# Recognition of Atr26 by a nanobody

The target is Atr26 from Acinetobacter, possibly a single domain of it: MIRNIWDRIFWKSGINVKGNHVSLKRGVIFQKQNLVIENYVHLGPNYYIHAGGGVYIGKGTIIGPKLKIWTVNHDYSSMDILPYNKNVKKGSVEIGEGCWIGLNVSICPNVKIGNGVIIAMSSVVTKDIPDFAIIGGNPAKVIKYRYENEDQYLVLKNSISQEKFYGKKYF

The starting binder is a 115-residue nanobody: QVQLVESGGALVQPGGSLRLSCAASGFTSPIRYVRWYRQAPGKEREWVAGMFVRYDSTSYEDSVKGRFTISRDDARNTVYLQMNSLKPEDTAVYYCNVFGKDDYWGQGTQVTVSS

This is the structural model for those sequences.
């Protein structure tokens, strides 16, 4: 009610957005101070992000709707209390530069996604992903790389360093 | 074993400067995210600044923006917090917090800003 009006006006407050060319749609963020969004990023609507362990979204990354990121876990190692004890574990999530993340992707705590990664829609990312991989599934696996040889790899790497991002033109 | 040791806390006059250090040792995986927190007497611990190490990307709580700068020295495996234009309300124990596979905390260093 009154919170909905204030959410519409101030929902971006407290997010560390680095630059003037960011397309940030509406979503839910817990612990916003720990979320950094670099320039030329598009973050689609209806995301649900817990940033308590740190969330980084690199320059030029484009993300479809319904992104889910969690950075905390419960400690289930105890056998004398269920389902878990009072301890909370945190793990950061880093998304590299120039990635394309499809609709409805989920990213688990303590995951580092490299530069130029493509993530197929509805994937669940549970492990670190190397640069320029194309991944999909639940759990997500590397399907292939965006390059077939060293020359192509160097072109991709140069495109990152030269900031050849779609968002520079359109955001 | 993983250790974080903060140092550099001192008594300083308002308007003064300090540089805090957080020396990290014993890590078996790369440090990904570093934070500085502070806790004043009788208050909850509050976030002050953060740094994503891979990207040298820094962020600051609003009340310290422009006054505090987080940086690092990879050769010494140390993170710094440069604090300028210090105010009495900056008086607190300052903690570094490091994220890799798990999170780790230092024991703190006292900063006191008083005339």
């Amino acid at each position: 009610m009154i919170r909905n009006i204030w959410d519409r006006i101030f929902w971006k407050s407290g997010i560390n957005v680095k630059g003037n060319h960011v397309s940030l749609k509406r979503g839910v963020i817990f612990q916003k101070q720990n979320l950094v969004i670099e320039n030329y990023v598009h973050l689609g609507p209806n995301y649900y992000i817990h940033a308590g362990g740190g969330v980084y979204i690199g320059k030029g990354t484009i993300i479809g709707p319904k992104l889910k990121i969690w950075t905390v876990n419960h400690d289930y190692s105890s056998m004398d209390i269920l389902p878990y004890n009072k301890n909370v574990k945190k793990g950061s999530v880093e998304i590299g530069e120039g990635c394309w993340i499809g609709l409805n992707v989920s990213i688990c705590p303590n995951v580092k996604i490299g530069n130029g990664v493509i993530i197929a829609m509805s994937s669940v990312v549970t492990k670190d992903i190397p640069d320029f991989a194309i991944i999909g599934g639940n759990p997500a696996k590397v399907i292939k790389y965006r390059y077939e040889n060293e020359d192509q790899y160097l072109v991709l790497k140069n495109s990152i360093s030269q900031e050849k991002f779609y968002g520079k033109k359109y955001f | 074993q993983v250790q974080l040791v903060e140092s550099g806390g001192a008594l300083v006059q308002p308007g003064g400067s300090l540089r805090l250090s957080c020396a990290a040792s014993g890590f078996t995986s790369p440090i990904r995210y570093v934070r500085w927190y502070r806790q004043a007497p009788g208050k909850e611990r509050e976030w002050v600044a953060g740094m994503f190490v891979r990207y040298d990307s820094t962020s600051y709580e609003d009340s310290v923006k422009g006054r505090f700068t987080i940086s690092r020295d990879d050769a010494r495996n140390t993170v710094y917090l440069q604090m300028n234009s210090l105010k009495p309300e900056d008086t607190a124990v300052y903690y570094c917090n490091v994220f890799g596979k798990d999170d780790y905390w230092g024991q703190g260093t006292q900063v006191t800003v008083s005339s």

The site centers on a target loop of three glycines, Gly52 to Gly54, with Asn34, Val36, Val55 and Tyr56 nearby. Around them lie the charged Lys90, Glu94 and Lys112. Numbering runs sequentially along each chain, rather than by an antibody scheme.

Every structure and effect on binding described here comes from computation, not experiment. Each mutant is compared with the parent sequence, meaning the best design up to that point.

## CDR2 and the Tyr56 surface

Phe52Ser, in binder CDR2, is predicted to reduce binding greatly. The phenylalanine lies against target Val36, Gly54, Val55, Tyr56 and Glu94, whereas the mutant has no reliable docking position. A small polar serine presumably cannot cover this largely nonpolar patch.

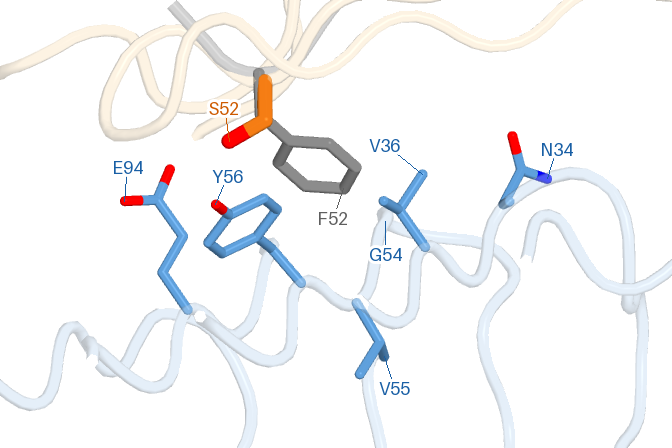
Phe52Ser, overlaid on the parent pose near target Val36, Val55 and Tyr56, with the old side chain gray, the new one orange and target residues blue. Dashes in these pictures mark polar contacts in a single prediction; the text goes by what most predictions agree on, which may be fewer bonds.

Once Arg32Tyr and Tyr55Glu are made together, the binder is expected to grip far more loosely. In the parent, CDR1's Arg32 forms a salt bridge with target Asp128 and a hydrogen bond to Asn110, while binder Tyr55 rests on target Tyr56. The mutant cannot be placed with confidence, and neither substitution can be blamed individually.

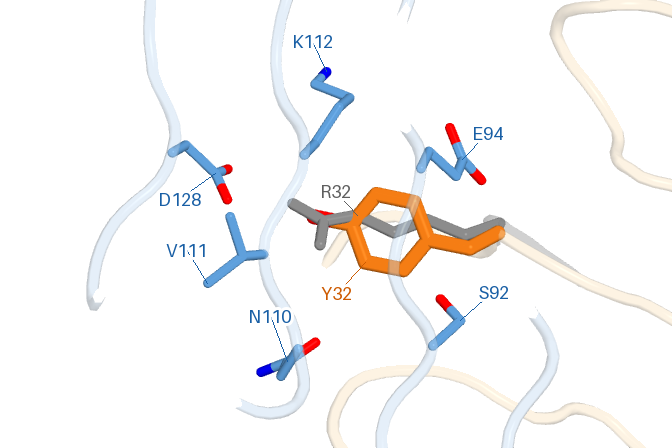
Arg32Tyr, overlaid on the parent pose near target Glu94, Asn110, Lys112 and Asp128.

The modelled complex with Ser59Arg is much weaker than the parent's. Binder Ser59 sits against target Asn16, and with arginine the binding arrangement becomes uncertain. The long cation may be too bulky here, or unwelcome near target Lys18.

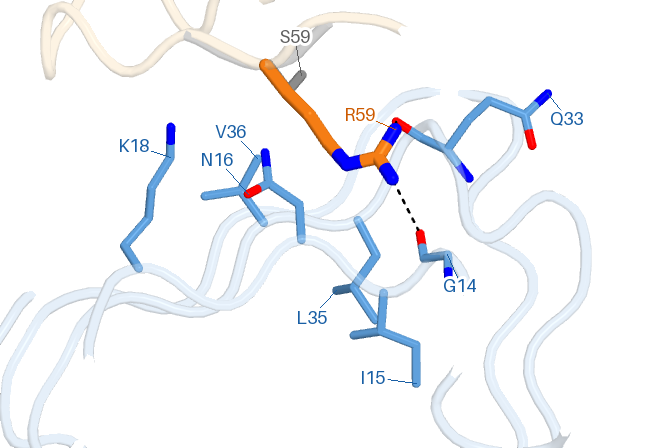
Ser59Arg, with target Asn16, Lys18 and Gln33.

## The glycine loop and Lys90

With Asp103Asn in CDR3, predicted binding moves downward. The aspartate only grazes target Lys90, and the asparagine keeps no persistent contact. Since the two are similar in shape, the loss suggests that negative charge helps near this lysine.

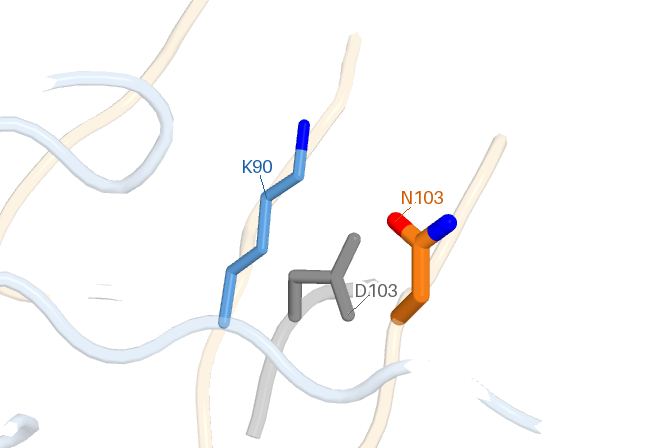
Asp103Asn, with target Lys90.

The Arg35Gly mutant looks, in the model, like a large step backward. Binder Arg35 hydrogen-bonds to the backbone of target Gly52, and without it no dependable pose emerges. Glycines leave their backbone accessible, and reaching it seems to outweigh any repulsion between the arginine and nearby target Lys90.

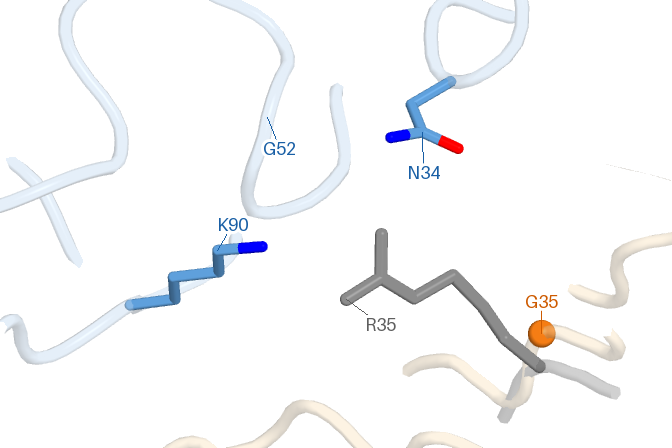
Arg35Gly, with target Asn34, Gly52 and Lys90.

If Arg35Gly is combined with Tyr55Leu, predicted binding is severely compromised. The binder gives up both the arginine's bond to target Gly52 and the ring against target Tyr56, and again finds no convincing pose. Arg35Gly does this alone, so all that can be said of the leucine is that it provides no rescue.

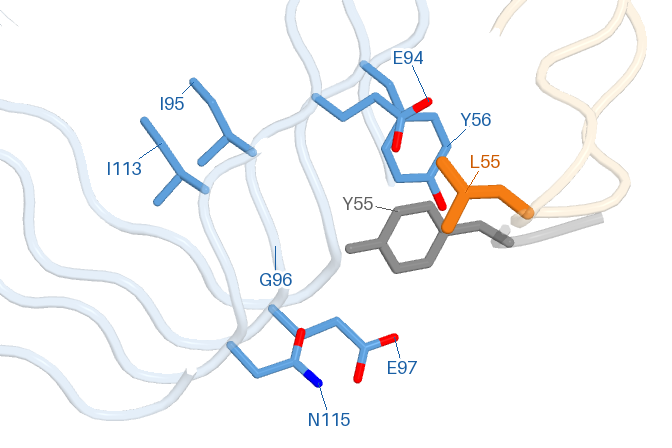
Tyr55Leu, with target Tyr56, Glu94 and Ile95.

Tyr33Phe, in CDR1, is predicted to reduce binding. Either ring lies against target Asn34, Gly53 and Gly54, but only tyrosine hydrogen-bonds to Asn34. With the packing preserved, the missing hydroxyl is the likely cause.

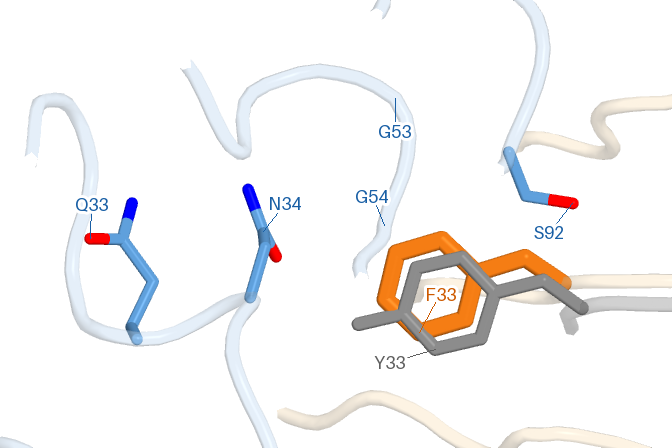
Tyr33Phe, with target Asn34, Gly53 and Gly54.

Once Phe99Ile is made in CDR3, the binder is expected to hold the target far more tightly. Phenylalanine contacts target Gly53, Lys90 and Gly91; isoleucine contacts Lys90, Gly91 and Ser92. In addition, binder Asp102 now meets target Lys89, and binder Asp103 hydrogen-bonds to the Lys90 backbone. The smaller, branched side chain may let CDR3 settle closer to this strand. This mutant becomes the parent sequence.

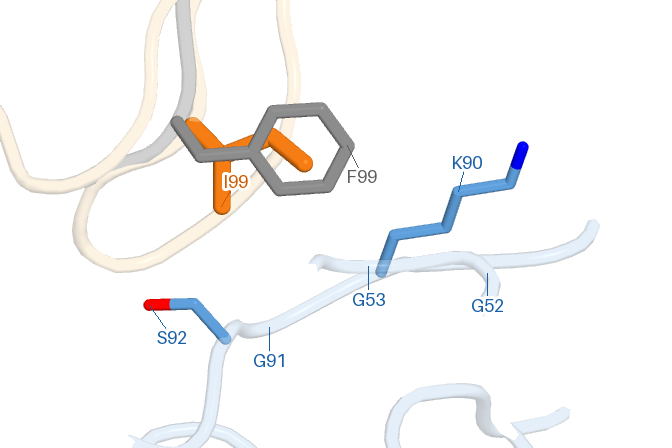
Phe99Ile, with target Gly53, Lys90, Gly91 and Ser92.

## The polar and charged margins

The complex carrying Ser57Ala, Gly100Ser and Asp103Glu is computed to be tighter than the parent's. Binder Ala57 gives up the serine's hydrogen bond to target Glu38 but stays against Tyr56. Binder position 100 only brushes target Asn110, before and after. The longer Glu103 forms a salt bridge with target Lys90, while binder Asp102 takes over the hydrogen bond to that lysine's backbone.

The salt bridge is a plausible contributor, in keeping with Asp103Asn, although the three effects cannot be separated. All three substitutions are carried forward.

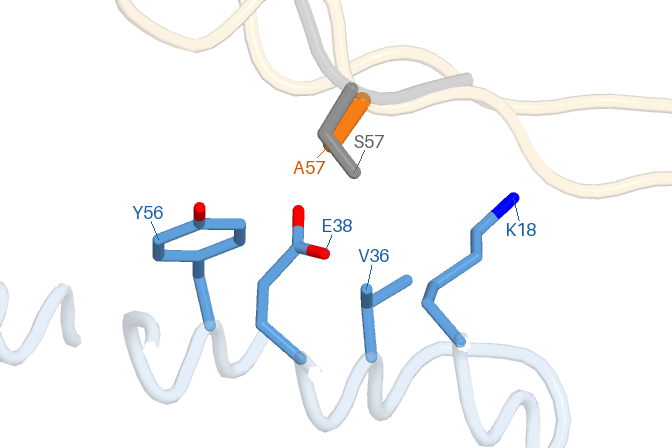
Ser57Ala, with target Lys18, Val36, Glu38 and Tyr56.

With Arg32Gly and Arg35His, modelled binding falls steeply. Binder position 32 loses its salt bridge to target Asp128 and merely skims Glu94. Binder Arg35, which in this parent hydrogen-bonds to both target Asn34 and the Gly52 backbone, gives way to a histidine that scarcely reaches Asn34. Binder Asp102 also loses its bond to the target Lys90 backbone. The result fits a need for arginine's reach at position 35, though either substitution could contribute.

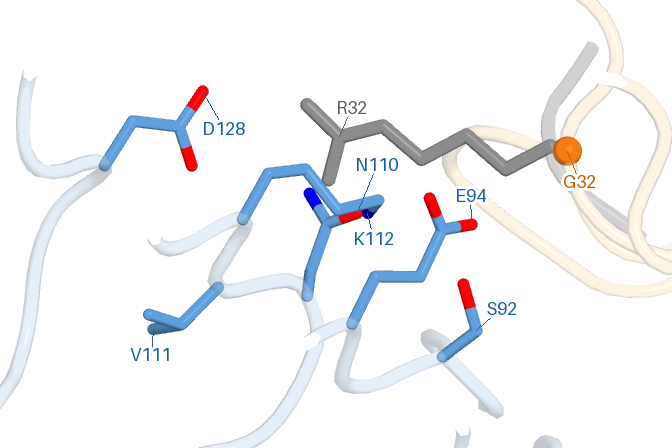
Arg32Gly, with target Glu94, Asn110, Lys112 and Asp128.

The Tyr55Phe mutant looks about equal to the parent in predicted binding. Both binder rings lie against target Tyr56 and Glu94, so this hydroxyl appears dispensable, unlike that of binder Tyr33. The parent keeps its tyrosine.

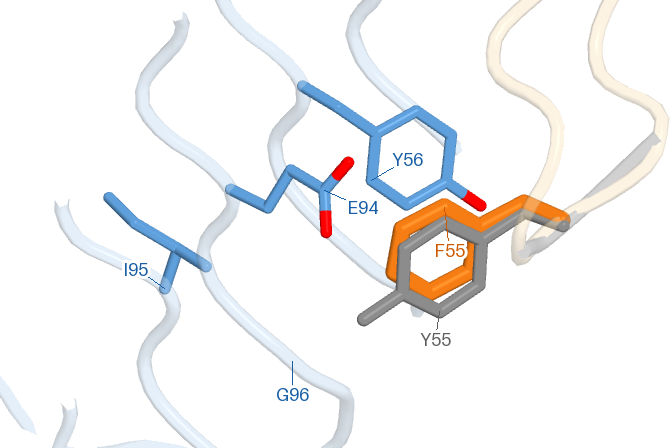
Tyr55Phe, with target Tyr56 and Glu94.

If Arg32Asp and Asp56Gly are introduced together, predicted binding improves. Binder position 32 trades its salt bridge with target Asp128 for one with Lys112, despite lying near the like-charged Glu94. Binder position 56 has no lasting target contact in either form. Elsewhere, binder Phe52 regains contact with target Glu94, and binder Ile99 and Asp102 add contacts with target Lys90.

A margin bearing both charges can apparently pair with either sign. The gain may come from the new pairing, from glycine letting CDR2 adjust, or from both. The double mutant becomes the parent sequence.

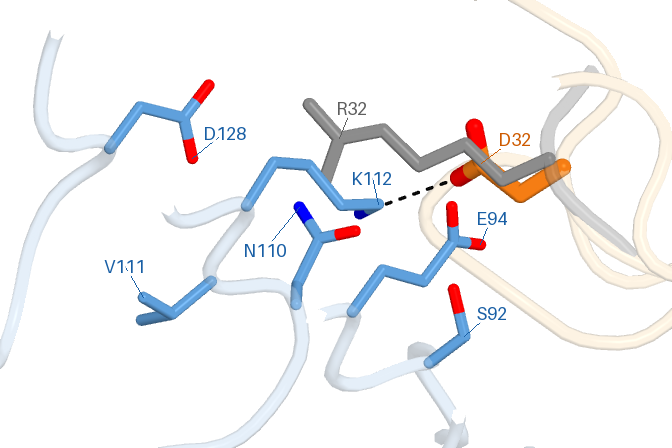
Arg32Asp, with target Glu94, Lys112 and Asp128.

## The loops from Asn110 to the central glycines

Lys101Arg, in CDR3, is predicted to leave binding essentially unchanged. The lysine makes only glancing contact with target Lys90, Gly91 and Asn110. The arginine residue rests against Asn110 and forms a backbone hydrogen bond with it, while binder Arg54 loses contact with target Lys112. These changes may offset each other, and the lysine is retained.

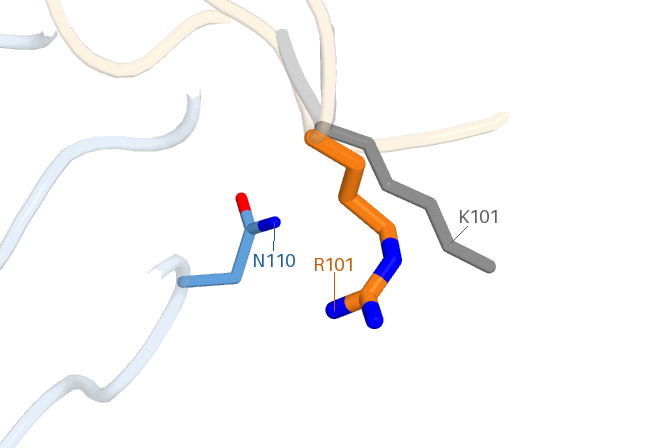
Lys101Arg, with target Asn110.

Once Tyr33Asn, Phe52Trp and Tyr55Leu are made, the binder is expected to grip more loosely. Binder Asn33 hydrogen-bonds to the target Gly53 backbone but loses the tyrosine's packing and its bond to Asn34. Binder Trp52 reaches target Ser92 and leaves Val36, while Leu55 keeps the contacts with target Tyr56 and Glu94.

New hydrogen bonds appear elsewhere, including one from binder Tyr37 to target Asn34, but binder Arg35 loses its bond to that residue. The added bonds may not repay the lost ring packing, though no one substitution can be singled out. None is kept.

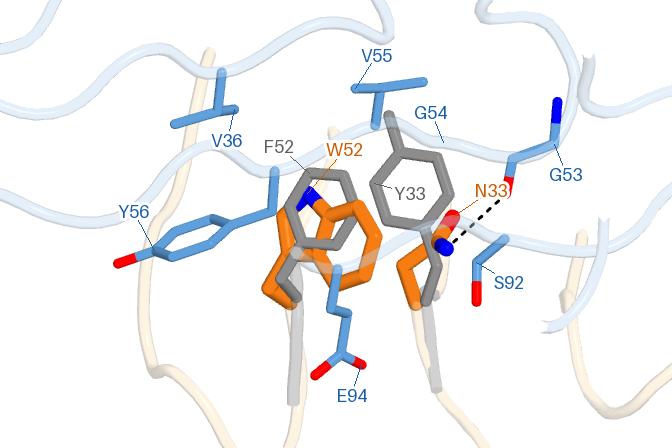
Phe52Trp and Tyr33Asn, with target Val36, Gly53, Gly54, Tyr56 and Ser92.

The modelled complex with Ile99Tyr is far weaker than the parent's. In this parent, the isoleucine fits against target Gly53, Lys90 and Gly91. Tyrosine leaves Gly91 and hydrogen-bonds to the Gly52 backbone, and binder Asp102 loses its hydrogen bonds to target Lys90. Together with the earlier phenylalanine, this suggests that an aromatic ring here hinders the fit of CDR3 along the strand. The isoleucine stays.

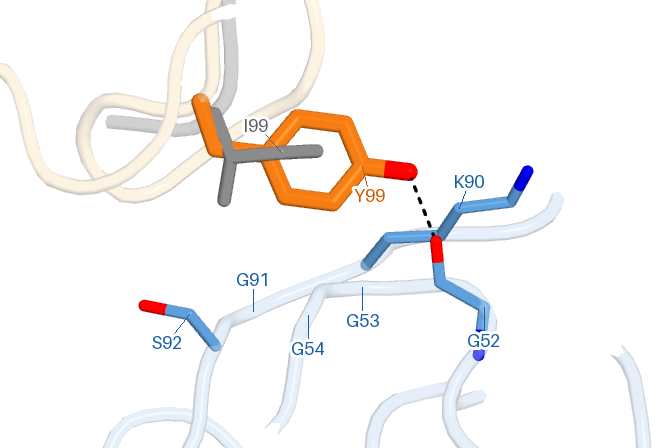
Ile99Tyr, with target Gly52, Gly53, Lys90 and Gly91.

## What Atr26 asks of a binder

The best design carries Arg32Asp, Asp56Gly, Ser57Ala, Phe99Ile, Gly100Ser and Asp103Glu. It has a confidently modelled interface and is predicted to bind far better than the starting nanobody.

Its sequence is: QVQLVESGGALVQPGGSLRLSCAASGFTSPIDYVRWYRQAPGKEREWVAGMFVRYGATSYEDSVKGRFTISRDDARNTVYLQMNSLKPEDTAVYYCNVISKDEYWGQGTQVTVSS

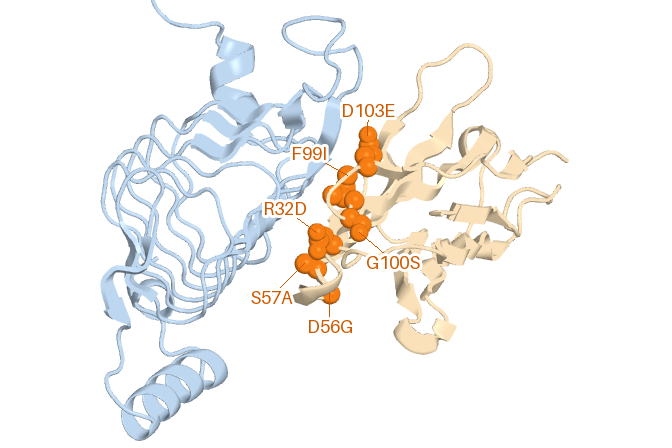
The final complex, with the target pale blue, the binder pale orange and the side chains that differ from the start as orange spheres.

At the center of the site, the predictions favor three binder residues: Phe52 over the target's Val36, Val55 and Tyr56 patch, Tyr33 with its hydroxyl on target Asn34, and Arg35 reaching the target Gly52 backbone. Binder position 55 accepts either tyrosine or phenylalanine.

Along the target's Lys89 to Gly91 strand, they favor a compact, branched isoleucine at binder position 99, with Asp102 bonded to the Lys90 backbone and an acid at position 103. Glu103 and Asp32 pair with target Lys90 and Lys112 respectively, although each improves the prediction only in company with other substitutions.

The changes to avoid in the binder, by these predictions, are shrinking Phe52 or Arg35, removing the Tyr33 hydroxyl, neutralizing position 103, placing arginine at 59 and putting an aromatic ring at 99. A new hydrogen bond is a poor guide by itself when it comes at the expense of neighboring contacts.